# Fitting a minibinder to a PilZ domain

A surface that mixes grease with charge poses an awkward chemical problem. Nonpolar side chains gain from being covered, while charged ones pay for any water they lose. Our target, a bacterial PilZ domain-containing protein, presents such a site: strands and loops where aromatic and aliphatic residues lie among acidic ones.

Target sequence: MENIDRKTIKAEKRKLKRFKTKNLSFALLKSSFYEELGEIVDIGKGGLAFQYLVGEDRIKEPVELDIMLAGNGVHIKKIPCKTISDFEITNEIYFSSLKMRRHSIKFGELDNNQISELDYFIKQHTIGGAQTN

Starting binder, 77 residues in three helices with connecting loops: NELSMDLTKKNSNLVFALIRFTVKKLRKAGKYDEELARKFFDEVYDEAVASGFPLSDEERDFAFRVLLSVVSFKASQ

Predicted complex (target, then binder):
């Protein structure tokens, strides 16, 4: 184990705490060339992960995403993001040669409205998130 | 509410795929409207059925209603 401040590591782990979603929700990535839709699988104050189907190209370096709850309700816009990881997962291929990938991101700097909406989403639409502060 | 539905993981993945490919068709067409969304969704769904992956009528209706929420968001931009 490296000689790193254990309080700092613990604090950063708490900031990265993620909870599985309990309602169908989407990450919607926007650019002038690339619009992709992923199903959010976990989310926390510092980031989220989503799964998506590769039909053309992998998601490479999105800079912004929206969070949308299926149906009506919460829509958190223009969340800055940076990719942590993107990898293929072993999954059933439904009606084509599509492959499932998992993409994990961390959030950039959020404004107060985004923070409030994200907190609400975590408390209302995740498993275990209601206990967050 | 009819927009809330319990899905198996398999059916959730299929619903997501139907929506994703329909949105891709709408983007390629350059407009996001409900009539075109119905047309493209039905085309994508027919392909899924032909590949052996039908949904129940309720699951299909749910998928289309979720698609419309995405389409409505895109149209408002």
């Amino acid at each position: 184990m490296e000689n790193i401040d254990r309080k700092t590591i613990k604090a950063e782990k708490r900031k990265l705490k993620r909870f599985k979603t309990k309602n169908l929700s989407f990450a919607l990535l926007k650019s002038s060339f690339y619009e992709e839709l992923g199903e959010i699988v976990d989310i926390g104050k510092g980031g989220l992960a989503f799964q998506y189907l590769v039909g053309e190209d992998r998601i490479k370096e999105p800079v912004e995403l929206d969070i949308m709850l299926a149906g009506n309700g919460v829509h958190i816009k223009k969340i800055p993001c940076k990719t942590i990881s993107d990898f293929e997962i072993t999954n059933e291929i439904y009606f084509s040669s599509l492959k499932m990938r998992r993409h994990s991101i961390k959030f950039g700097e959020l404004d107060n409205n985004q923070i409030s909406e994200l907190d609400y989403f975590i408390k209302q639409h995740t498993i275990g998130g209601a206990q967050t502060n | 509410n009819e927009l809330s539905m319990d899905l198996t993981k398999k059916n959730s993945n299929l619903v997501f795929a139907l929506i994703r490919f329909t949105v891709k068709k709408l983007r390629k067409a350059g407009k996001y409207d409900e009539e075109l969304a119905r047309k493209f969704f039905d085309e994508v769904y027919d392909e899924a059925v032909a590949s052996g992956f039908p949904l129940s009528d309720e699951e299909r209706d749910f998928a289309f209603r979720v698609l419309l929420s995405v389409v409505s968001f895109k149209a408002s931009q």

All structures and binding outcomes here come from computation rather than measurement. Each round mutates the best binder so far, the incumbent, which gives way only to a variant predicted to be better.

At the outset, binder helix 1 lies across target L37, L53 and F95. Helix 2 also touches F95, while helix 3 covers target F26, L28 and M68.

## Round 1: K10V+S51F

The predicted interaction between the target and the K10V+S51F variant suffers badly. In the incumbent, helix 1's K10 rests on target Y94 with a backbone hydrogen bond, and helix 2's S51 sits against target F95. The variant has no reliable docked arrangement. A phenyl ring may crowd the space serine occupies, but either mutation could be responsible.

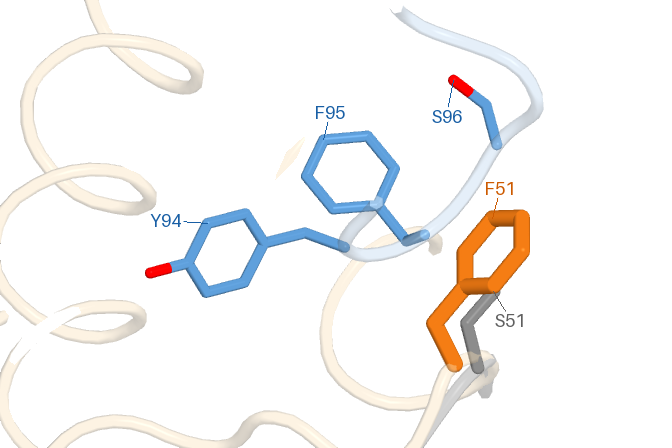
S51F near target Y94, F95 and S96, with the variant overlaid on the earlier pose, the old side chain gray, the new one orange and target residues blue. Here and below, any dashes link polar atoms that lie close in one sampled model; the description keeps to bonds found in a majority of the models.

## Round 2: A48L+V70I

A48L+V70I leaves predicted binding about as it is, though in a different pose. In helix 2, L48 gives up alanine's contact with target F95. In helix 3, I70 meets target L28 and E35, where valine met M68. The added bulk brings no net gain, and the incumbent stays.

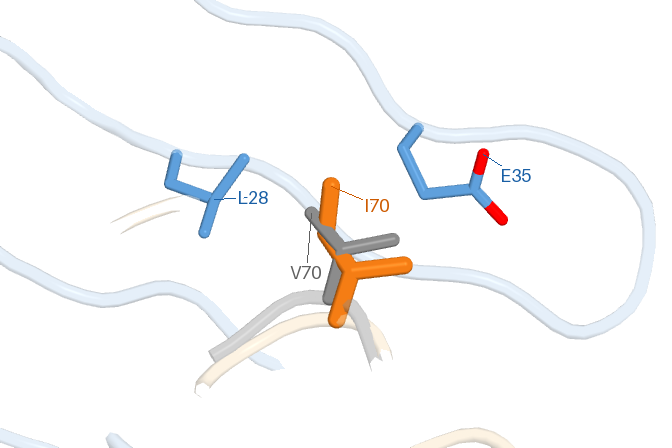
V70I beside target L28 and E35, with the old binder overlaid on the new pose.

## Round 3: K10W+I19Y

With K10W+I19Y, modelled binding persists essentially unchanged. The pose shifts, and W10 leaves target Y94 for L24 and A70, while Y19 keeps helix 1 on target L37. Helix 3 gains nonpolar contacts as others fall away, which looks like an even trade. Neither mutation is kept.

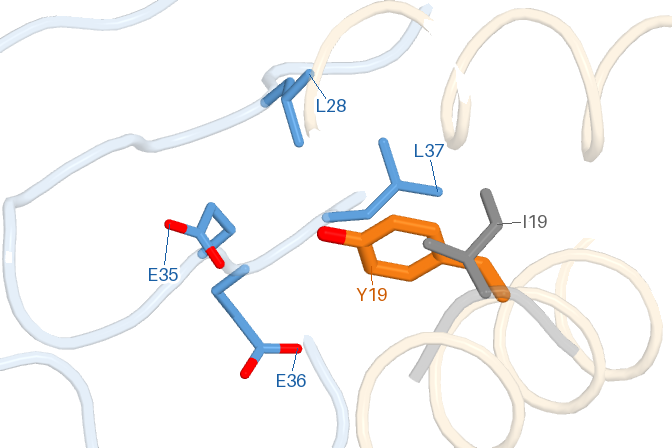
I19Y near target L28, E35, E36 and L37, with the old binder overlaid on the new pose.

## Round 4: S4T+R20I

In the presence of S4T+R20I, predicted binding is enhanced. Helix 1's R20 forms a salt bridge with target E36 and a hydrogen bond to the L53 backbone. Isoleucine surrenders both and nestles against target L37 and L53, a pair that plausibly suits a nonpolar partner. T4, in the N-terminal loop, only grazes target N23, though nearby binder E2 gains a hydrogen bond there. Both mutations carry forward.

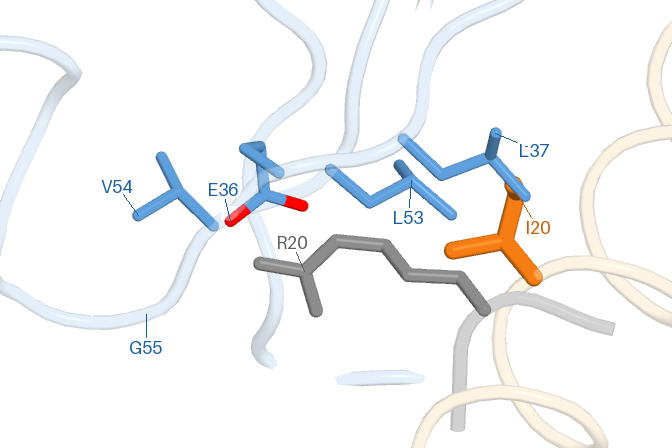
R20I among target E36, L37, L53, V54 and G55.

## Round 5: V70A+F73K

V70A+F73K makes the design a far poorer binder in the model, with no dependable pose. The incumbent's V70 covers target F26 and M68, and its F73 lies on D66, M68 and H75. Shrinking one and charging the other probably strips helix 3 of its nonpolar footing, even with an acid available to lysine.

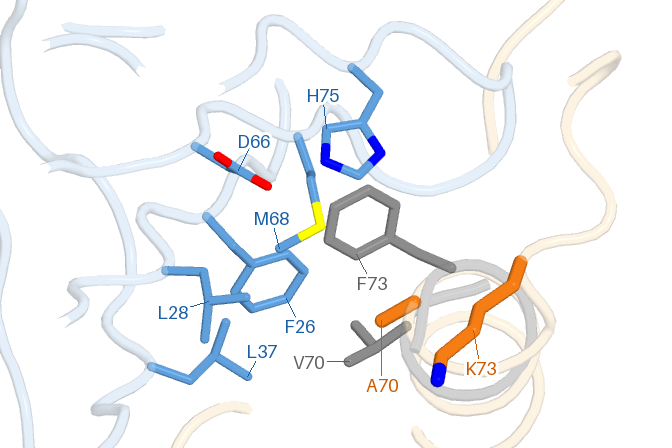
V70A and F73K with target F26, L28, L37, D66, M68 and H75.

## Round 6: T4L+F16L

For T4L+F16L, the computed interaction suffers. Helix 1's F16 spreads over target G38, E39, Q51, Y52, L53 and M100, whereas leucine reaches only F26. L4 has no lasting contact, and binder E2 loses its hydrogen bond. The reduced coverage at position 16 is a plausible cause, though it is not tested alone.

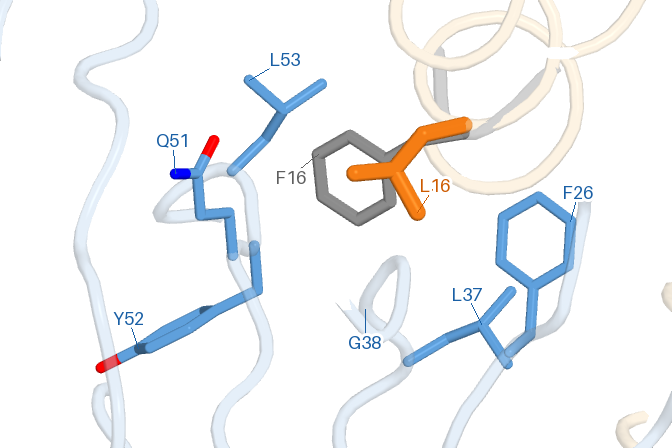
F16L near target F26, L37, G38, Q51, Y52 and L53, with the old binder overlaid on the new pose.

## Round 7: R27K+F73I

R27K+F73I has little effect on expected binding. On helix 1, lysine preserves arginine's hydrogen bond to the target E35 backbone. I73 loses target D66 but still covers M68 and H75, suggesting that an aliphatic group can do much of the ring's job here. The incumbent remains.

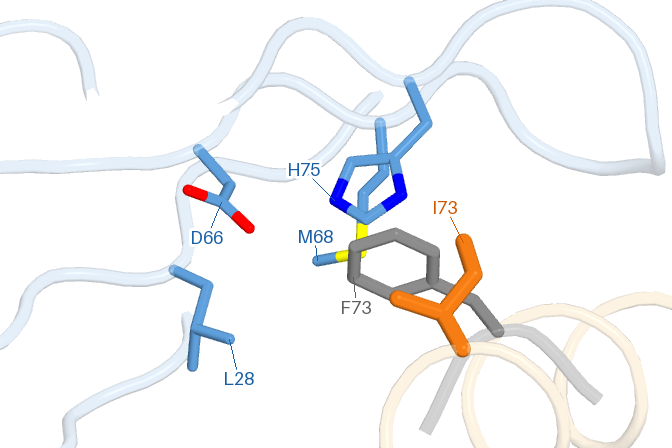
F73I beside target L28, D66, M68 and H75.

## Round 8: I20M+F21Y

With I20M+F21Y, predicted binding holds level with the incumbent's. Flexible M20 retains target L37 and L53 and adds F26. Next door, F21 touches target L53, F95, S96 and L98, but tyrosine keeps only L98. Gain and loss may cancel, and neither mutation is adopted.

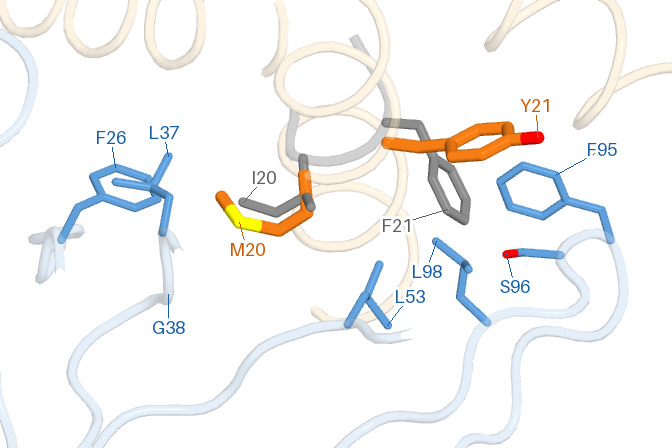
I20M and F21Y with target F26, L37, L53, F95, S96 and L98.

## Round 9: K24E+S69H

In the presence of K24E+S69H, modelled binding is sharply diminished. Helix 1's K24 pairs with target E36, hydrogen-bonds to the L53 backbone and touches L98. Glutamate does none of this, and the acidic neighborhood probably repels it. On helix 3, H69 trades serine's contact with target A70 and hydrogen bond to the G71 backbone for packing on M68. The pose shifts, and both changes may contribute.

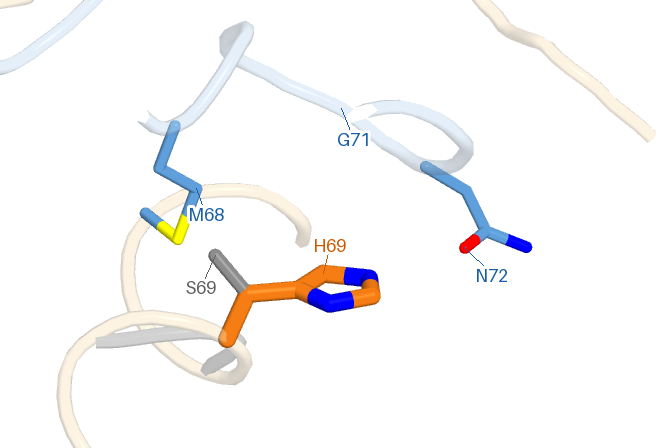
S69H near target M68, G71 and N72, with the old binder overlaid on the new pose.

## Round 10: N13W+F16M

N13W+F16M yields a predicted equivalent of the incumbent. Helix 1's N13 hardly reaches target I93, while tryptophan lies against N91 and M100. M16 retains only target E39 and M100 from phenylalanine's broad footprint. The new ring may compensate for the lost one, but the pair is not kept.

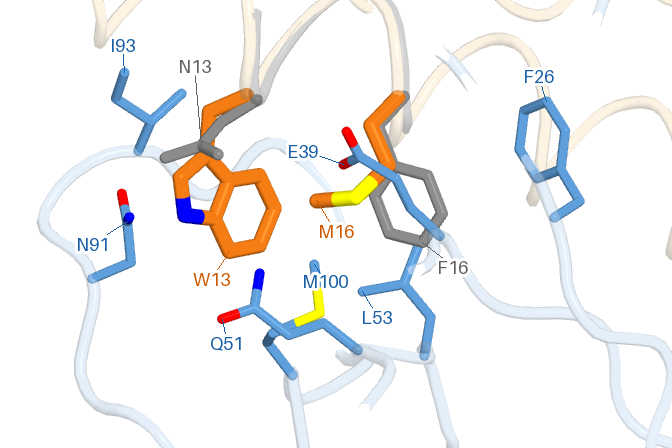
N13W and F16M with target F26, E39, Q51, L53, N91, I93 and M100.

## Round 11: I20Y+F73Y

With I20Y+F73Y, the predicted interaction benefits greatly. Y20 stays on target L53, leaves L37, and both packs against and hydrogen-bonds to E35. Tyrosine seems well suited to this border, offering a ring to the leucine and a hydroxyl to the acid. Y73 keeps target D66 and H75 and exchanges M68 for L28. The pose shifts too, bringing binder T4 onto target L69 and binder V15 onto target L24. The tyrosines share the credit and enter the new incumbent together.

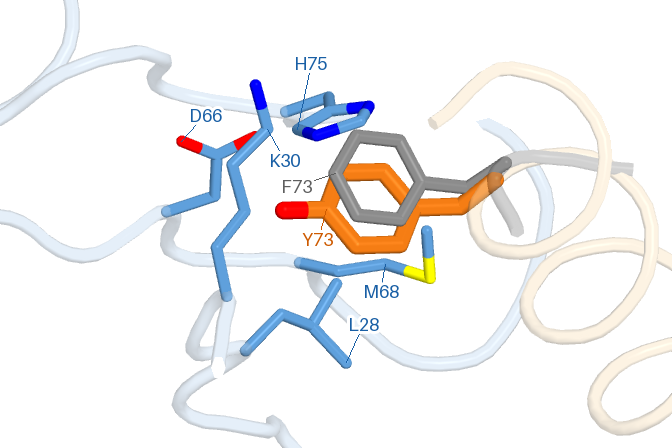
F73Y near target L28, K30, D66, M68 and H75, with the old binder overlaid on the new pose.

## Round 12: T4S+F53K

T4S+F53K leaves computed binding roughly where it is. S4 lets go of target L69. In the loop after helix 2, F53 packs against target Y94 and F95, whereas lysine merely brushes Y94. A new backbone hydrogen bond between binder A48 and target Y94 may offset the losses. The incumbent stands.

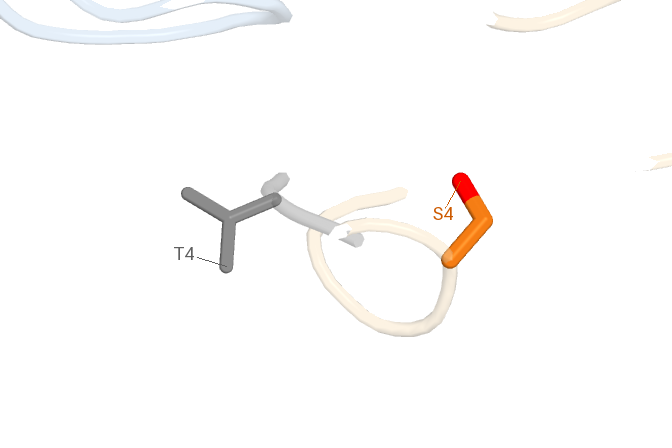
T4S, with the old binder overlaid on the new pose and no target residue near enough to draw.

## Round 13: I19M+Y73D

With I19M+Y73D, predicted binding deteriorates steeply. M19 keeps isoleucine's contact with target F26 and adds L37. D73 gains a salt bridge to target K30 and still touches H75, but abandons L28 and puts a negative charge close to D66. Repulsion and lost packing probably outweigh the new ion pair.

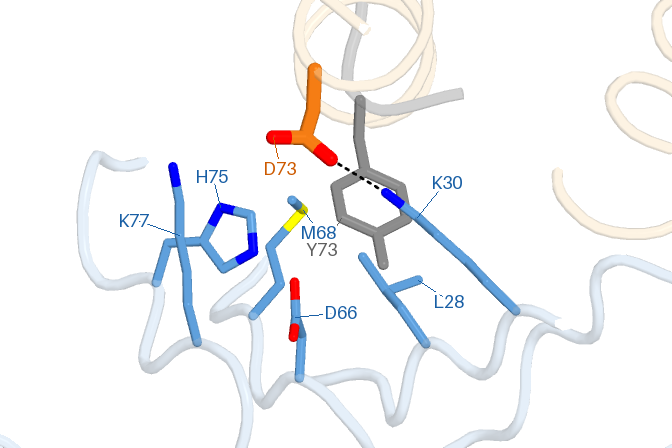
Y73D among target L28, K30, D66, M68, H75 and K77.

## Round 14: M5R+R27K

In the presence of M5R+R27K, modelled binding is enhanced. In the N-terminal loop, methionine's faint contact with target N23 becomes a backbone hydrogen bond from R5. K27 keeps the salt bridge to target E36 but drops a hydrogen bond to the S32 backbone. Binder N13 now hydrogen-bonds to target Q51 and packs against I93. R27K brought no gain in round 7, which hints at M5R, but the background differs. Both carry forward.

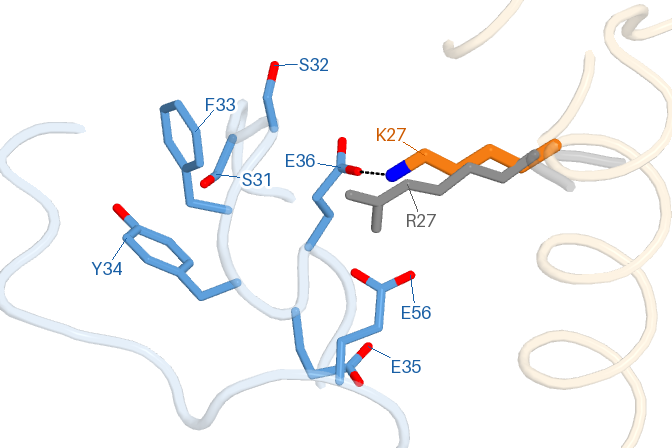
R27K near target S32, E35, E36 and E56.

## Round 15: S51A+F53Q

S51A+F53Q makes the design a poorer predicted binder. A51 adds target Y94 to serine's F95 contact, and Q53 exchanges packing on F95 for hydrogen bonds to the target E92 and Y94 backbones. These local contacts hardly explain the decline, especially since F53K was tolerated. It may instead reflect binder R5 and N13 losing their hydrogen bonds.

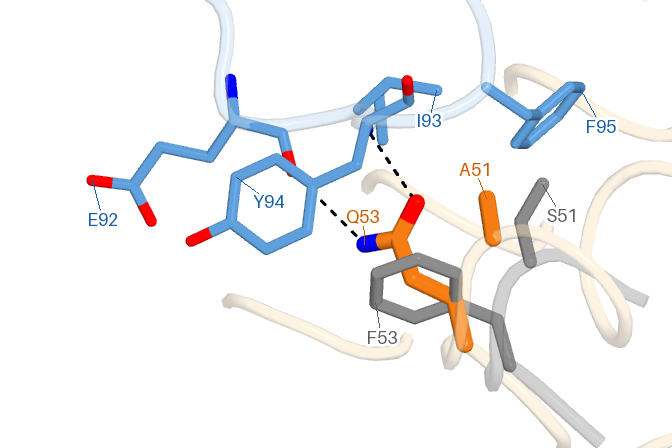
S51A and F53Q beside target E92, I93, Y94 and F95.

## Round 16: T8S+N13D

For T8S+N13D, the expected interaction suffers. Neither residue at loop position 8 makes lasting contact. D13 still touches target I93, but loses asparagine's hydrogen bond to Q51 and sits close to acidic E39. Since neutral tryptophan was tolerated here, charge is the likely problem.

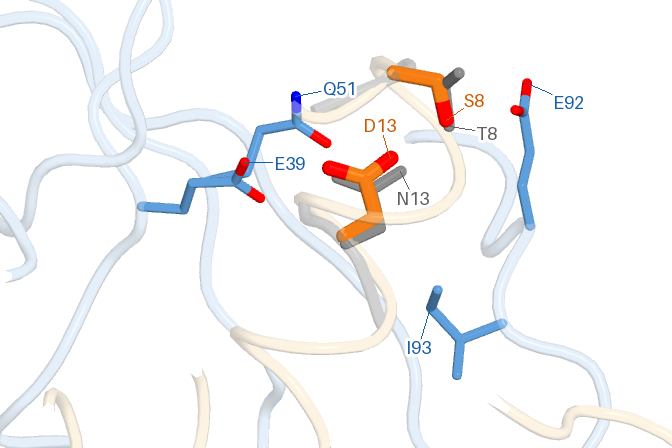
T8S and N13D with target E39, Q51, E92 and I93.

## Round 17: L3P+Y73F

L3P+Y73F greatly weakens predicted binding. Proline loses the N-terminal leucine's light touch on target A70 and G71. F73 meets the same target residues as tyrosine, L28, D66 and H75, so local contacts do not explain the drop. Farther off, binder Y20 loses its grip on target E35, and binder N13 its bond to Q51. A stiffened loop or the missing hydroxyl could be responsible.

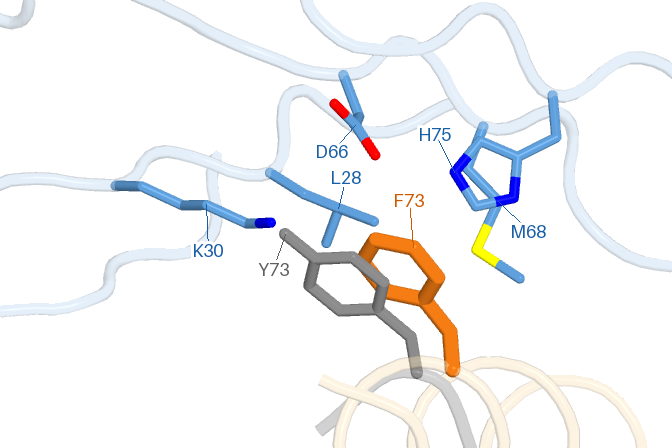
Y73F among target L28, K30, D66, M68 and H75.

## What this target wants

The best design is the round 14 incumbent, carrying S4T+M5R+R20Y+R27K+F73Y. It has a confidently modelled interface and is predicted to bind far better than the start.

Final sequence: NELTRDLTKKNSNLVFALIYFTVKKLKKAGKYDEELARKFFDEVYDEAVASGFPLSDEERDFAFRVLLSVVSYKASQ

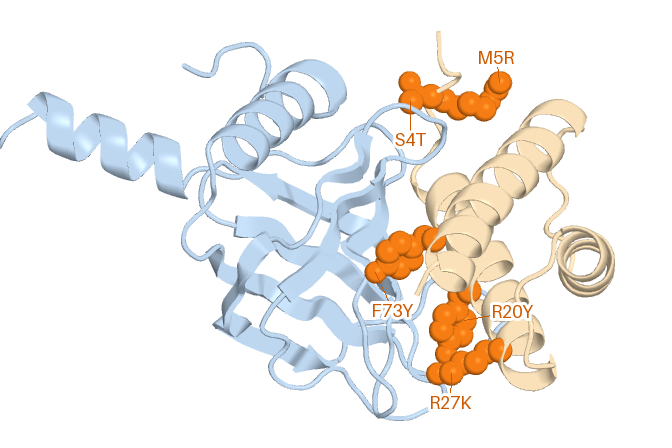
The final complex, with the target pale blue, the binder pale orange and side chains that differ from the start as orange spheres.

The predictions favor a nonpolar core on helix 1. Binder F16 covers the target strands around F26, L37 and L53, while L14, A17 and F21 gather around target F95, joined by A48, S51 and F53. On helix 3, they favor keeping V66 and V70 over target F26.

Where grease meets acid, the preferred combination is tyrosine at binder positions 20 and 73, spanning target L53 and E35 in one case and L28 and D66 in the other. Around the edge, the models favor positive residues at 24 and 27 facing the target's glutamates, neutral asparagine at 13, and an N-terminal loop that hydrogen-bonds to target N23.

The predictions argue against acids at binder positions 13, 24 and 73, and against lysine at 73. They also counsel caution with bulk at 51, alanine at 70, leucine at 16 and proline at 3. Because every mutation was tried with a partner, these are inferences about single positions, and whether any design really binds remains unknown.